The target is the ATP-dependent Clp protease adapter protein ClpS, from Gammaproteobacteria.

Target sequence: MSNLELFRLSLEKEGEEQEGDLDVAVVPEKTRLAPPPMYQVLLLNDDFTPMDFVVEVLGKFFSMPEEKATQIMLMVHTQGKAVCGVYSKDVAETKAQQVNEYSRENDHPLLCKTEKAN

Starting nanobody, numbered sequentially along the chain: QVQLVESGGGSVQAGGSLRLSCAASGSTSSIKILGWFRQAPGKEREGVAALITRYGVTYYANSVKGRFTVSLDNAKNTVYLQMNSLKPEDTALYYCAAALTSYWSALNPGIYDYWGQGTQVTVSA

A model of the two together, with the target as the first chain:
């Protein structure tokens, strides 16, 4: 007698009882929703934005210590882009907007965008 | 204002070595990039090597990678170009340059604000 057959027999006895008394619908479908998707915030390389400005932006909007901000800035240059952080959709979009507005206020073409992380 | 004075040029046989020096004076704390450029007769000035002072990042033209090394002595405000395994094609007037903005294109002469007078390097076959 296999464990699978014992398991199946156990389910059949509970299935008889559970049609009326144990209802999956008692647990609202809202409480079973998947976790909200997360979004990456990316900086893109360009030839005109100064290195020091990129480091400033990373510190100002992503709370990066100078050493990490420098590493991310160099990654933007060497790899064409780098992830600055991962957030909920609204937070990621706000961060990207803030970076882009700050960059244009300072006459730099630095581009920050969001992408779904998962 | 920044002043740049190169030295160390001269004549050498192919395979030889030279070390160029560039002493910076004036508002040296505002320098963001120190670069070495060269110009052969009838040719355009080209980037050779550069150093980003804040981050210590270095750039080299493909034609000199593995042979040339740029370095900075902050205490002396002097940037060096160590040139090894010299070739006749390295014959040129070599310039030191300084940029006040840390642009990515460090081998592009157009980003540089101050230039030295140049020092001649001649490599004979």

All structures and binding effects described here are predicted by computation, and none is measured in a laboratory.

The first variant makes two replacements in the binder's CDR3, Ser102Asn and Tyr103Met. Ser102 lies against target Met51 and hydrogen-bonds to the backbone of Met51 and Asp52, while Tyr103 rests on target Phe48 and Pro50. The variant scores far below the starting design, which remains the parent sequence. No reliable binding pose emerges, so there are no new contacts to inspect. Trading a flat ring for flexible methionine may be costly, but the two changes cannot be separated.

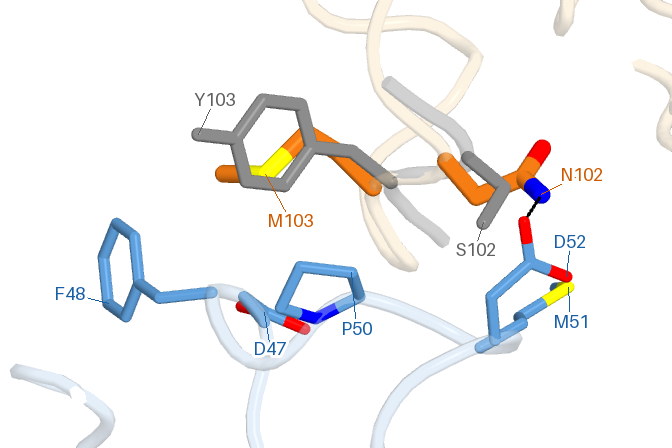
Ser102Asn and Tyr103Met near target Phe48, Pro50, Met51 and Asp52, with old side chains in gray, new ones in orange and target residues in blue. Each close-up shows one of several predicted models, with close polar atoms joined by dashes; the description keeps to bonds found in a majority of the models.

Next come Lys32Arg in CDR1 and Tyr55Glu in CDR2. Binder Lys32 forms a salt bridge with target Asp52. Binder Tyr55 hydrogen-bonds to the same aspartate and covers the target's Met51, Val55, Thr70 and Met73. The pair is predicted to destabilize the complex severely, and the model cannot place the binder with confidence. Arginine preserves the positive charge, so glutamate is the likelier culprit: it would bring a negative charge to a largely nonpolar patch beside an acidic residue.

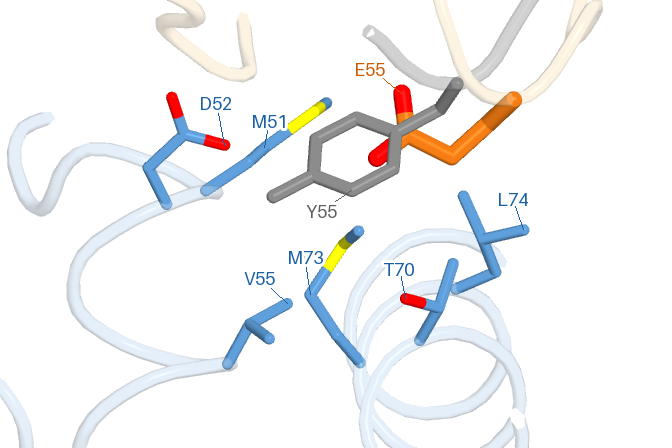
Tyr55Glu with target Met51, Asp52, Val55, Thr70 and Met73.

The third variant combines Ile52Phe in CDR2 with Thr101Leu and Ser105Asn in CDR3. These binder residues originally touch target Met51, touch Pro50 and graze Asp47, respectively. It scores far below the parent sequence. Its pose is uncertain, and the original contacts do not reveal which replacement is responsible.

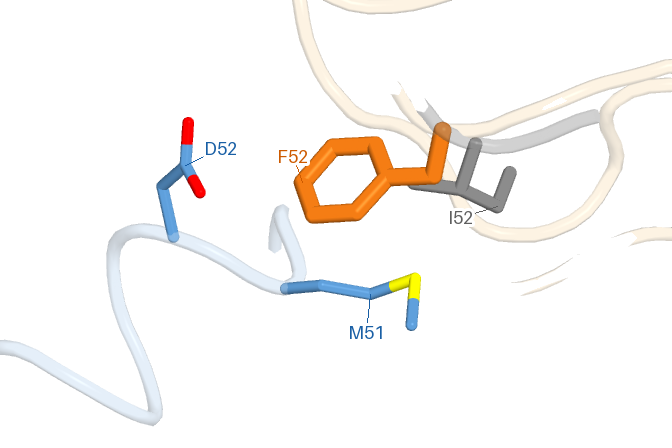
Ile52Phe beside target Met51 and Asp52.

Lys32Trp and Ser102Arg alter two binder residues that meet target Asp52, the lysine through its salt bridge and the serine through a hydrogen bond to the backbone. A large destabilization is predicted, again without a dependable pose. Tryptophan cannot form the salt bridge, and the long, charged arginine may be hard to accommodate against the target's backbone.

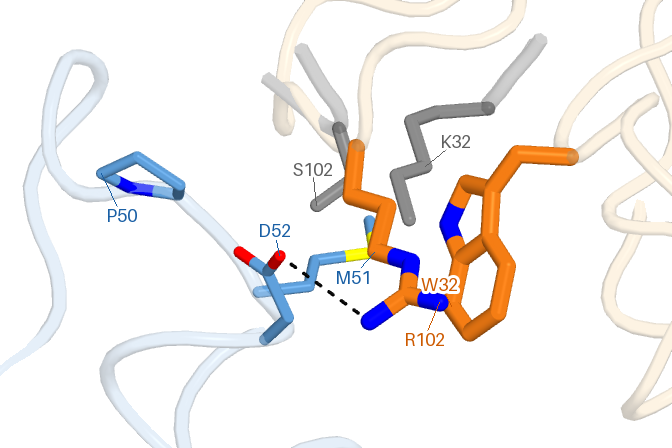
Ser102Arg and Lys32Trp around target Pro50, Met51 and Asp52.

The following variant carries Tyr55Val, Thr101Leu and Tyr103Arg. Binder Tyr55 covers the helical patch around target Met51 and Met73, while Thr101 and Tyr103 share the target's Pro50, with the tyrosine also reaching Phe48. This combination scores far below the parent sequence and yields no trustworthy pose. Removing both aromatic rings probably leaves too little nonpolar contact, although leucine at 101 may contribute as well.

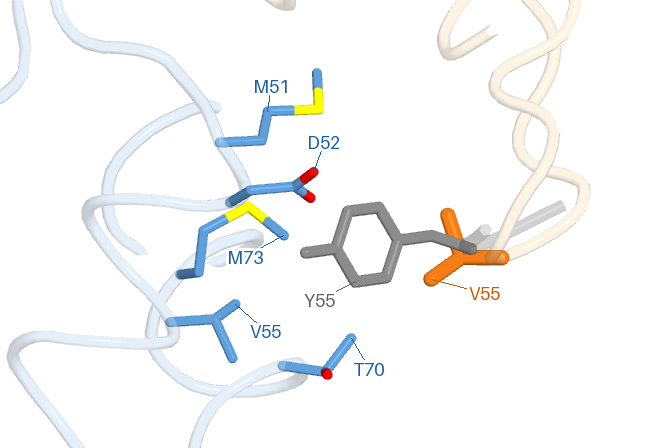
Tyr55Val, overlaid on the parent sequence's pose, with target Met51, Val55, Thr70 and Met73.

Arg54Leu, Tyr55Ser and Ser102Asn are tried together. Binder Arg54, in CDR2, makes salt bridges with target Asp52 and Glu66, next to the patch under Tyr55, and Ser102 bonds to the target's backbone. The replacements are predicted to destabilize the complex greatly, so the starting design is still the parent sequence. The binder's placement is unresolved, plausibly because CDR2 gives up a positive charge and a broad ring at once.

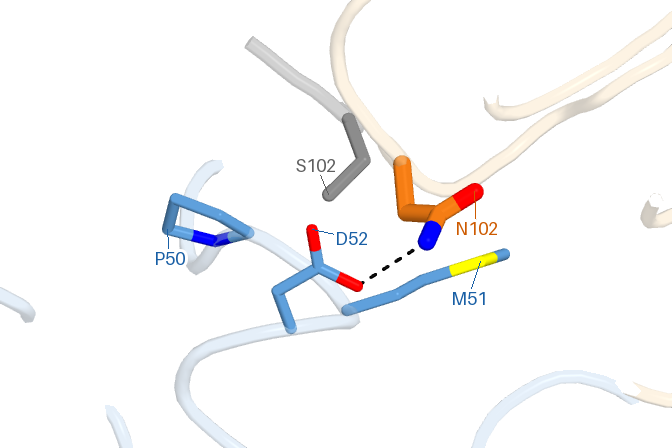
Ser102Asn next to target Pro50, Met51 and Asp52.

Another variant brings together Tyr55Trp, Tyr59Lys and Ser102Gly. Besides the Tyr55 patch and the Ser102 hydrogen bonds, this involves binder Tyr59 in CDR2, which touches target Met51 and hydrogen-bonds to His77. It scores far above the parent sequence, and all three replacements are carried forward.

Trp55 covers the same nonpolar residues as tyrosine, adds packing against target Asp52 and hydrogen-bonds to Thr70 instead. Binder Lys59 makes no lasting contact. Gly102 keeps only the main-chain hydrogen bond with target Met51, which needs no side chain. Meanwhile, binder Trp104 gains contact with target Leu74 and Thr78. Fuller coverage of the helices by the two tryptophans is a plausible explanation, though no single replacement can take the credit.

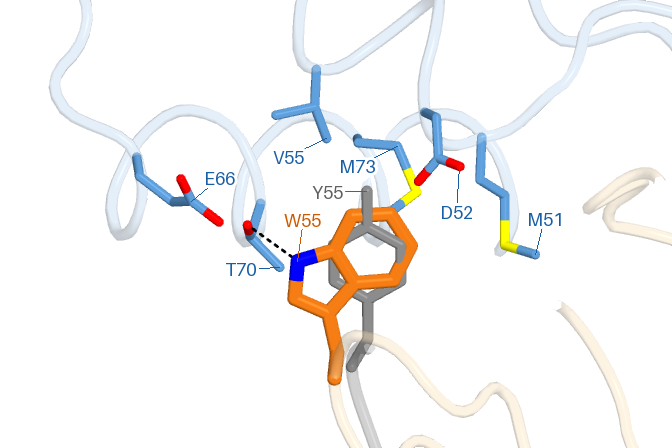
Tyr55Trp among target Met51, Asp52, Val55, Thr70 and Met73.

Ile52Tyr, Arg54Ala and Val57Leu all fall in CDR2. In the parent sequence, binder Ile52 touches target Met51, Arg54 pairs with Asp52 and Glu66, and Val57 lies against Leu74. The prediction is a strongly destabilized complex, with no convincing pose. Alanine cannot pair with either acid, and the two larger side chains may also crowd their surroundings.

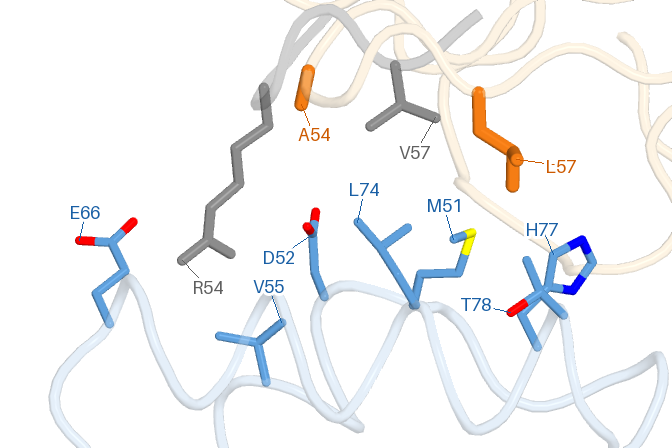
Val57Leu and Arg54Ala near target Asp52, Glu66 and Leu74.

Arg54Ser and Ser105Phe change the binder arginine that bridges target Asp52 and Glu66, and the serine that only brushes Asp47. The variant scores far below the parent sequence. Phe105 settles against target Asp47 and Phe48, but Ser54 has no persistent partner. The added packing apparently cannot make up for the lost salt bridges, in keeping with the other variants that remove Arg54.

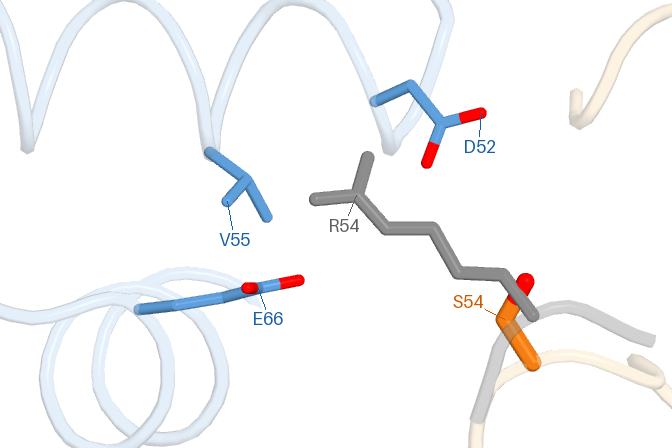
Ser54 from Arg54Ser, with target Asp52, Val55 and Glu66.

The next variant has Trp55Tyr, Gly102Asp and Trp104Ser. Binder Trp55 covers its helical patch and bonds to target Thr70, Gly102 bonds to the Met51 backbone, and Trp104 spans target Met51, Leu74, His77 and Thr78. It scores about level with the parent sequence, which is kept.

Tyr55 recovers its hydrogen bond to target Asp52. Binder Asp102 packs against target Met51 and Asp52 and bonds to their backbone, despite the nearby like charge. Ser104 exchanges the tryptophan's packing for a hydrogen bond to the target's Asp46 backbone. Elsewhere, binder Lys59 reaches target His77 and Ser105 engages Asp47, while Val57 loses Leu74. The new contacts seem to balance the lost ones.

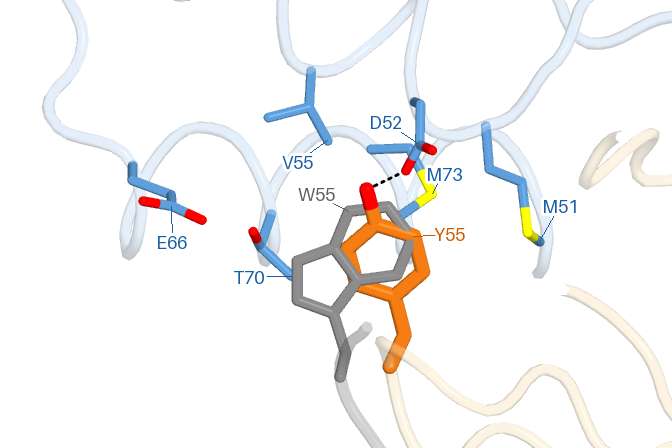
Trp55Tyr with target Met51, Asp52, Val55, Thr70 and Met73.

Ile33Val in CDR1 is joined by Thr101Val and Ser105Arg. Binder Ile33 makes only glancing contact with target Met51, as Ser105 does with Asp47, and Thr101 sits on Pro50. Together they are predicted to stabilize the complex, and this variant becomes the parent sequence.

Val33 has no stable contact. Val101 stays on target Pro50, offering the nonpolar ring a methyl group in place of a hydroxyl. Binder Arg105 lies along target Asp47 and Phe48 and hydrogen-bonds to the Asp47 backbone. That extra reach onto an acidic loop may explain the gain, although valine could help too.

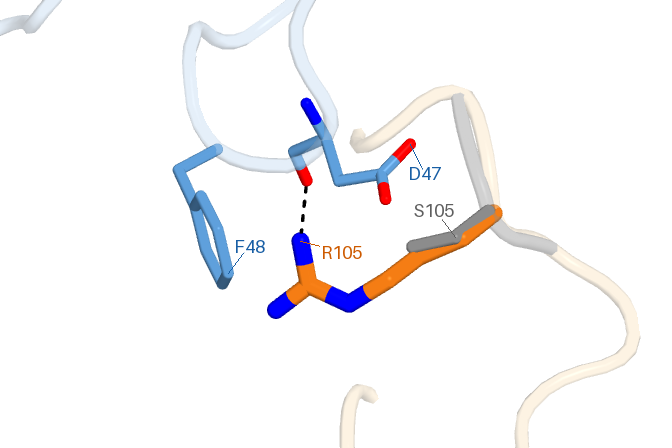
Ser105Arg alongside target Asp47 and Phe48.

Ile52Phe and Gly102Phe involve two binder neighbors of target Met51: the isoleucine packs against it, and the glycine bonds to its backbone. The variant scores above the parent sequence, and both replacements are kept.

Phe52 stays against target Met51. Phe102 retains the main-chain bond and adds packing on target Met51 and Asp52. Binder Lys32 and Arg54 both lose their salt bridges to that aspartate, though Arg54 still holds Glu66. Enclosing the methionine with aromatic rings appears to outweigh those losses. Ile52Phe also belonged to the third variant, which shows how a replacement can share in opposite outcomes depending on its companions and background.

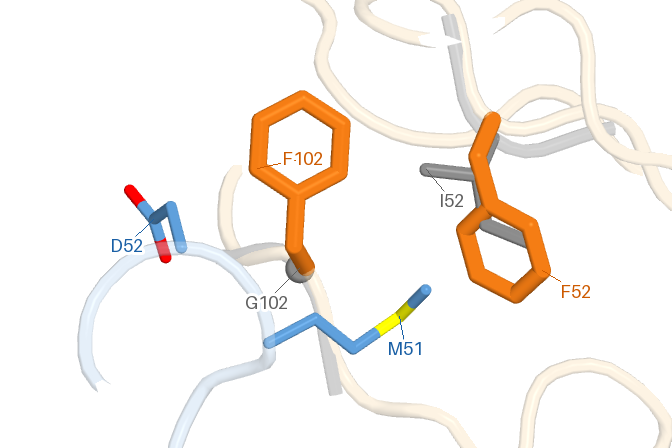
Gly102Phe and Ile52Phe around target Met51 and Asp52.

Trp55Tyr is now paired with Tyr103Ile. Binder Trp55 covers the helical patch and bonds to target Thr70, while Tyr103 lies across target Phe48 and Pro50. The pair is predicted to destabilize the complex and is not kept. Tyr55 misses the target's Val55, Asp52 and the Thr70 hydrogen bond, and Ile103 reaches only Phe48. Binder Arg54 loses target Glu66, and Arg105 swaps its backbone bond and Phe48 contact for a salt bridge with Asp47. Thinner packing at both sites probably contributes.

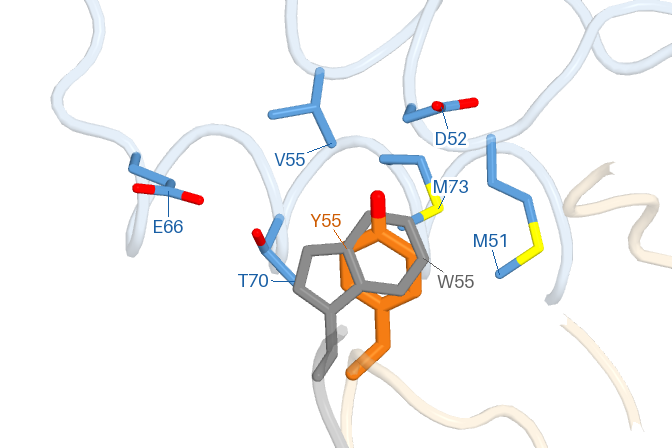
Trp55Tyr near target Met51, Val55, Glu66, Thr70 and Met73.

Phe52Trp and Trp104Phe exchange ring sizes. Binder Phe52 touches target Met51, and Trp104 touches Met51, Leu74, His77 and Thr78. This variant scores below the parent sequence. Trp52 finds no additional partner, and Phe104 falls short of target Leu74. Binder Val57 also loses Leu74, Tyr103 loses Pro50 and Arg105 loses Phe48, suggesting that the exchanged rings loosen the fit of neighboring residues.

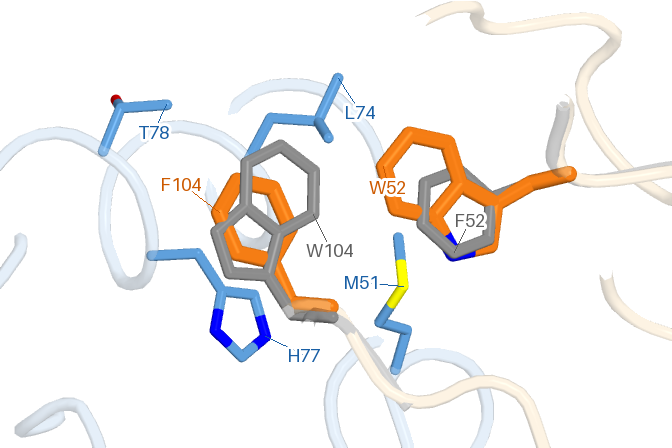
Trp104Phe and Phe52Trp with target Met51, Leu74, His77 and Thr78.

With Phe52Ser and Arg105Gly, the binder changes its ring against target Met51 and its arginine along Asp47 and Phe48. The complex is predicted to be heavily destabilized. Ser52 makes no sustained contact, Gly105 has only a main-chain bond to target Asp47, and the binder shifts position. Its Trp104 leaves target Leu74 and picks up Asn45, Asp46 and Thr49, while its Trp55 loses target Val55 and the Thr70 bond. The removed side chains may therefore help hold both tryptophans in place.

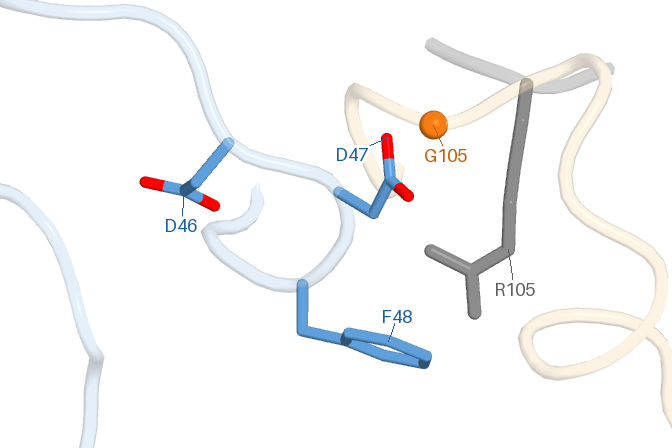
Arg105Gly beside target Asp46, Asp47 and Phe48.

Phe52Ile, Phe102Asp and Trp104Ser replace three binder rings that touch target Met51, with Phe102 also contacting Asp52 and Trp104 extending to Leu74, His77 and Thr78. The variant scores below the parent sequence. Ile52 and Ser104 still touch target Met51, and the serine bonds to Asp47. Binder Asp102 again bonds to the target's backbone, close to the like-charged Asp52. Binder Lys32 regains its salt bridge and Lys59 bonds to target His77, but Trp55 loses its Thr70 bond and Val57 loses Leu74. Asp102 and Ser104 were tolerated together earlier, so the decline may reflect giving up the two phenylalanines acquired since.

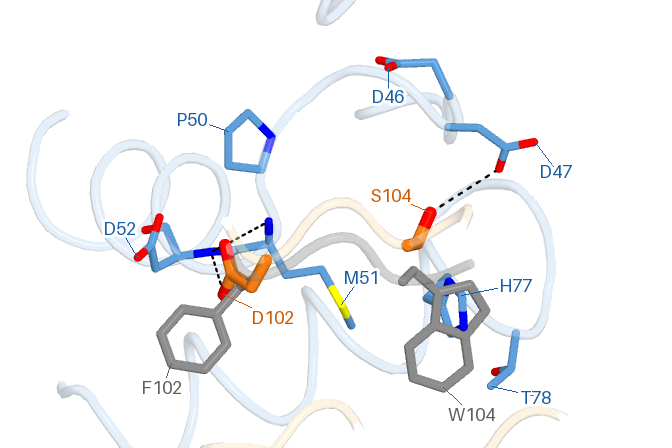
Phe102Asp and Trp104Ser near target Asp47, Met51, Asp52, His77 and Thr78.

The best design overall is the twelfth variant, which scores far above the start and has a confidently predicted interface. It carries Ile33Val, Ile52Phe, Tyr55Trp, Tyr59Lys, Thr101Val, Ser102Phe and Ser105Arg.

Final sequence: QVQLVESGGGSVQAGGSLRLSCAASGSTSSIKVLGWFRQAPGKEREGVAALFTRWGVTKYANSVKGRFTVSLDNAKNTVYLQMNSLKPEDTALYYCAAALVFYWRALNPGIYDYWGQGTQVTVSA

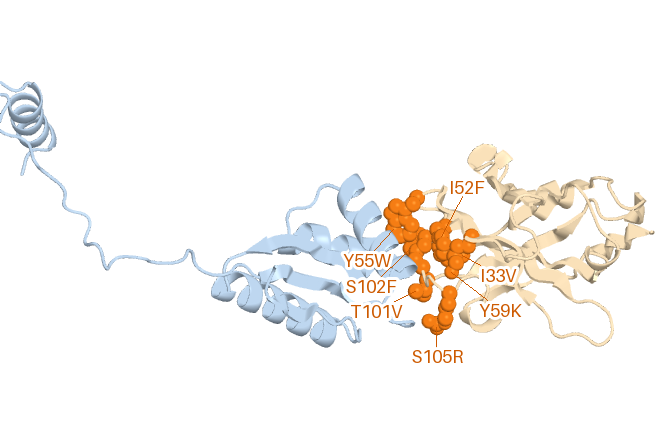
The final complex, with the target in pale blue, the binder in pale orange and side chains that differ from the start as orange spheres.

The predictions favor a binder that surrounds target Met51 with aromatic side chains, here Phe52, Trp55, Phe102 and Trp104. Binder position 55 does best with a broad ring that also covers the target's Val55, Thr70 and Met73. Position 102 keeps a main-chain hydrogen bond to target Met51 with very different side chains, and phenylalanine adds packing. Binder Trp104 and Val57 cover the region around target Leu74, although serine at 104 is tolerated in one combination. On the target's loop, the predictions favor binder Val101 on Pro50, Tyr103 across Phe48 and Pro50, and the long Arg105 along Asp47. They also favor keeping binder Arg54 paired with target Glu66, whereas salt bridges to Asp52 appear dispensable.

The changes to avoid are small or acidic side chains at binder position 55, removal of Arg54 or the Tyr103 ring, and shrinking positions 52 and 105 together. Every variant alters several residues, so these predicted preferences are better supported as combinations than as rules for single positions.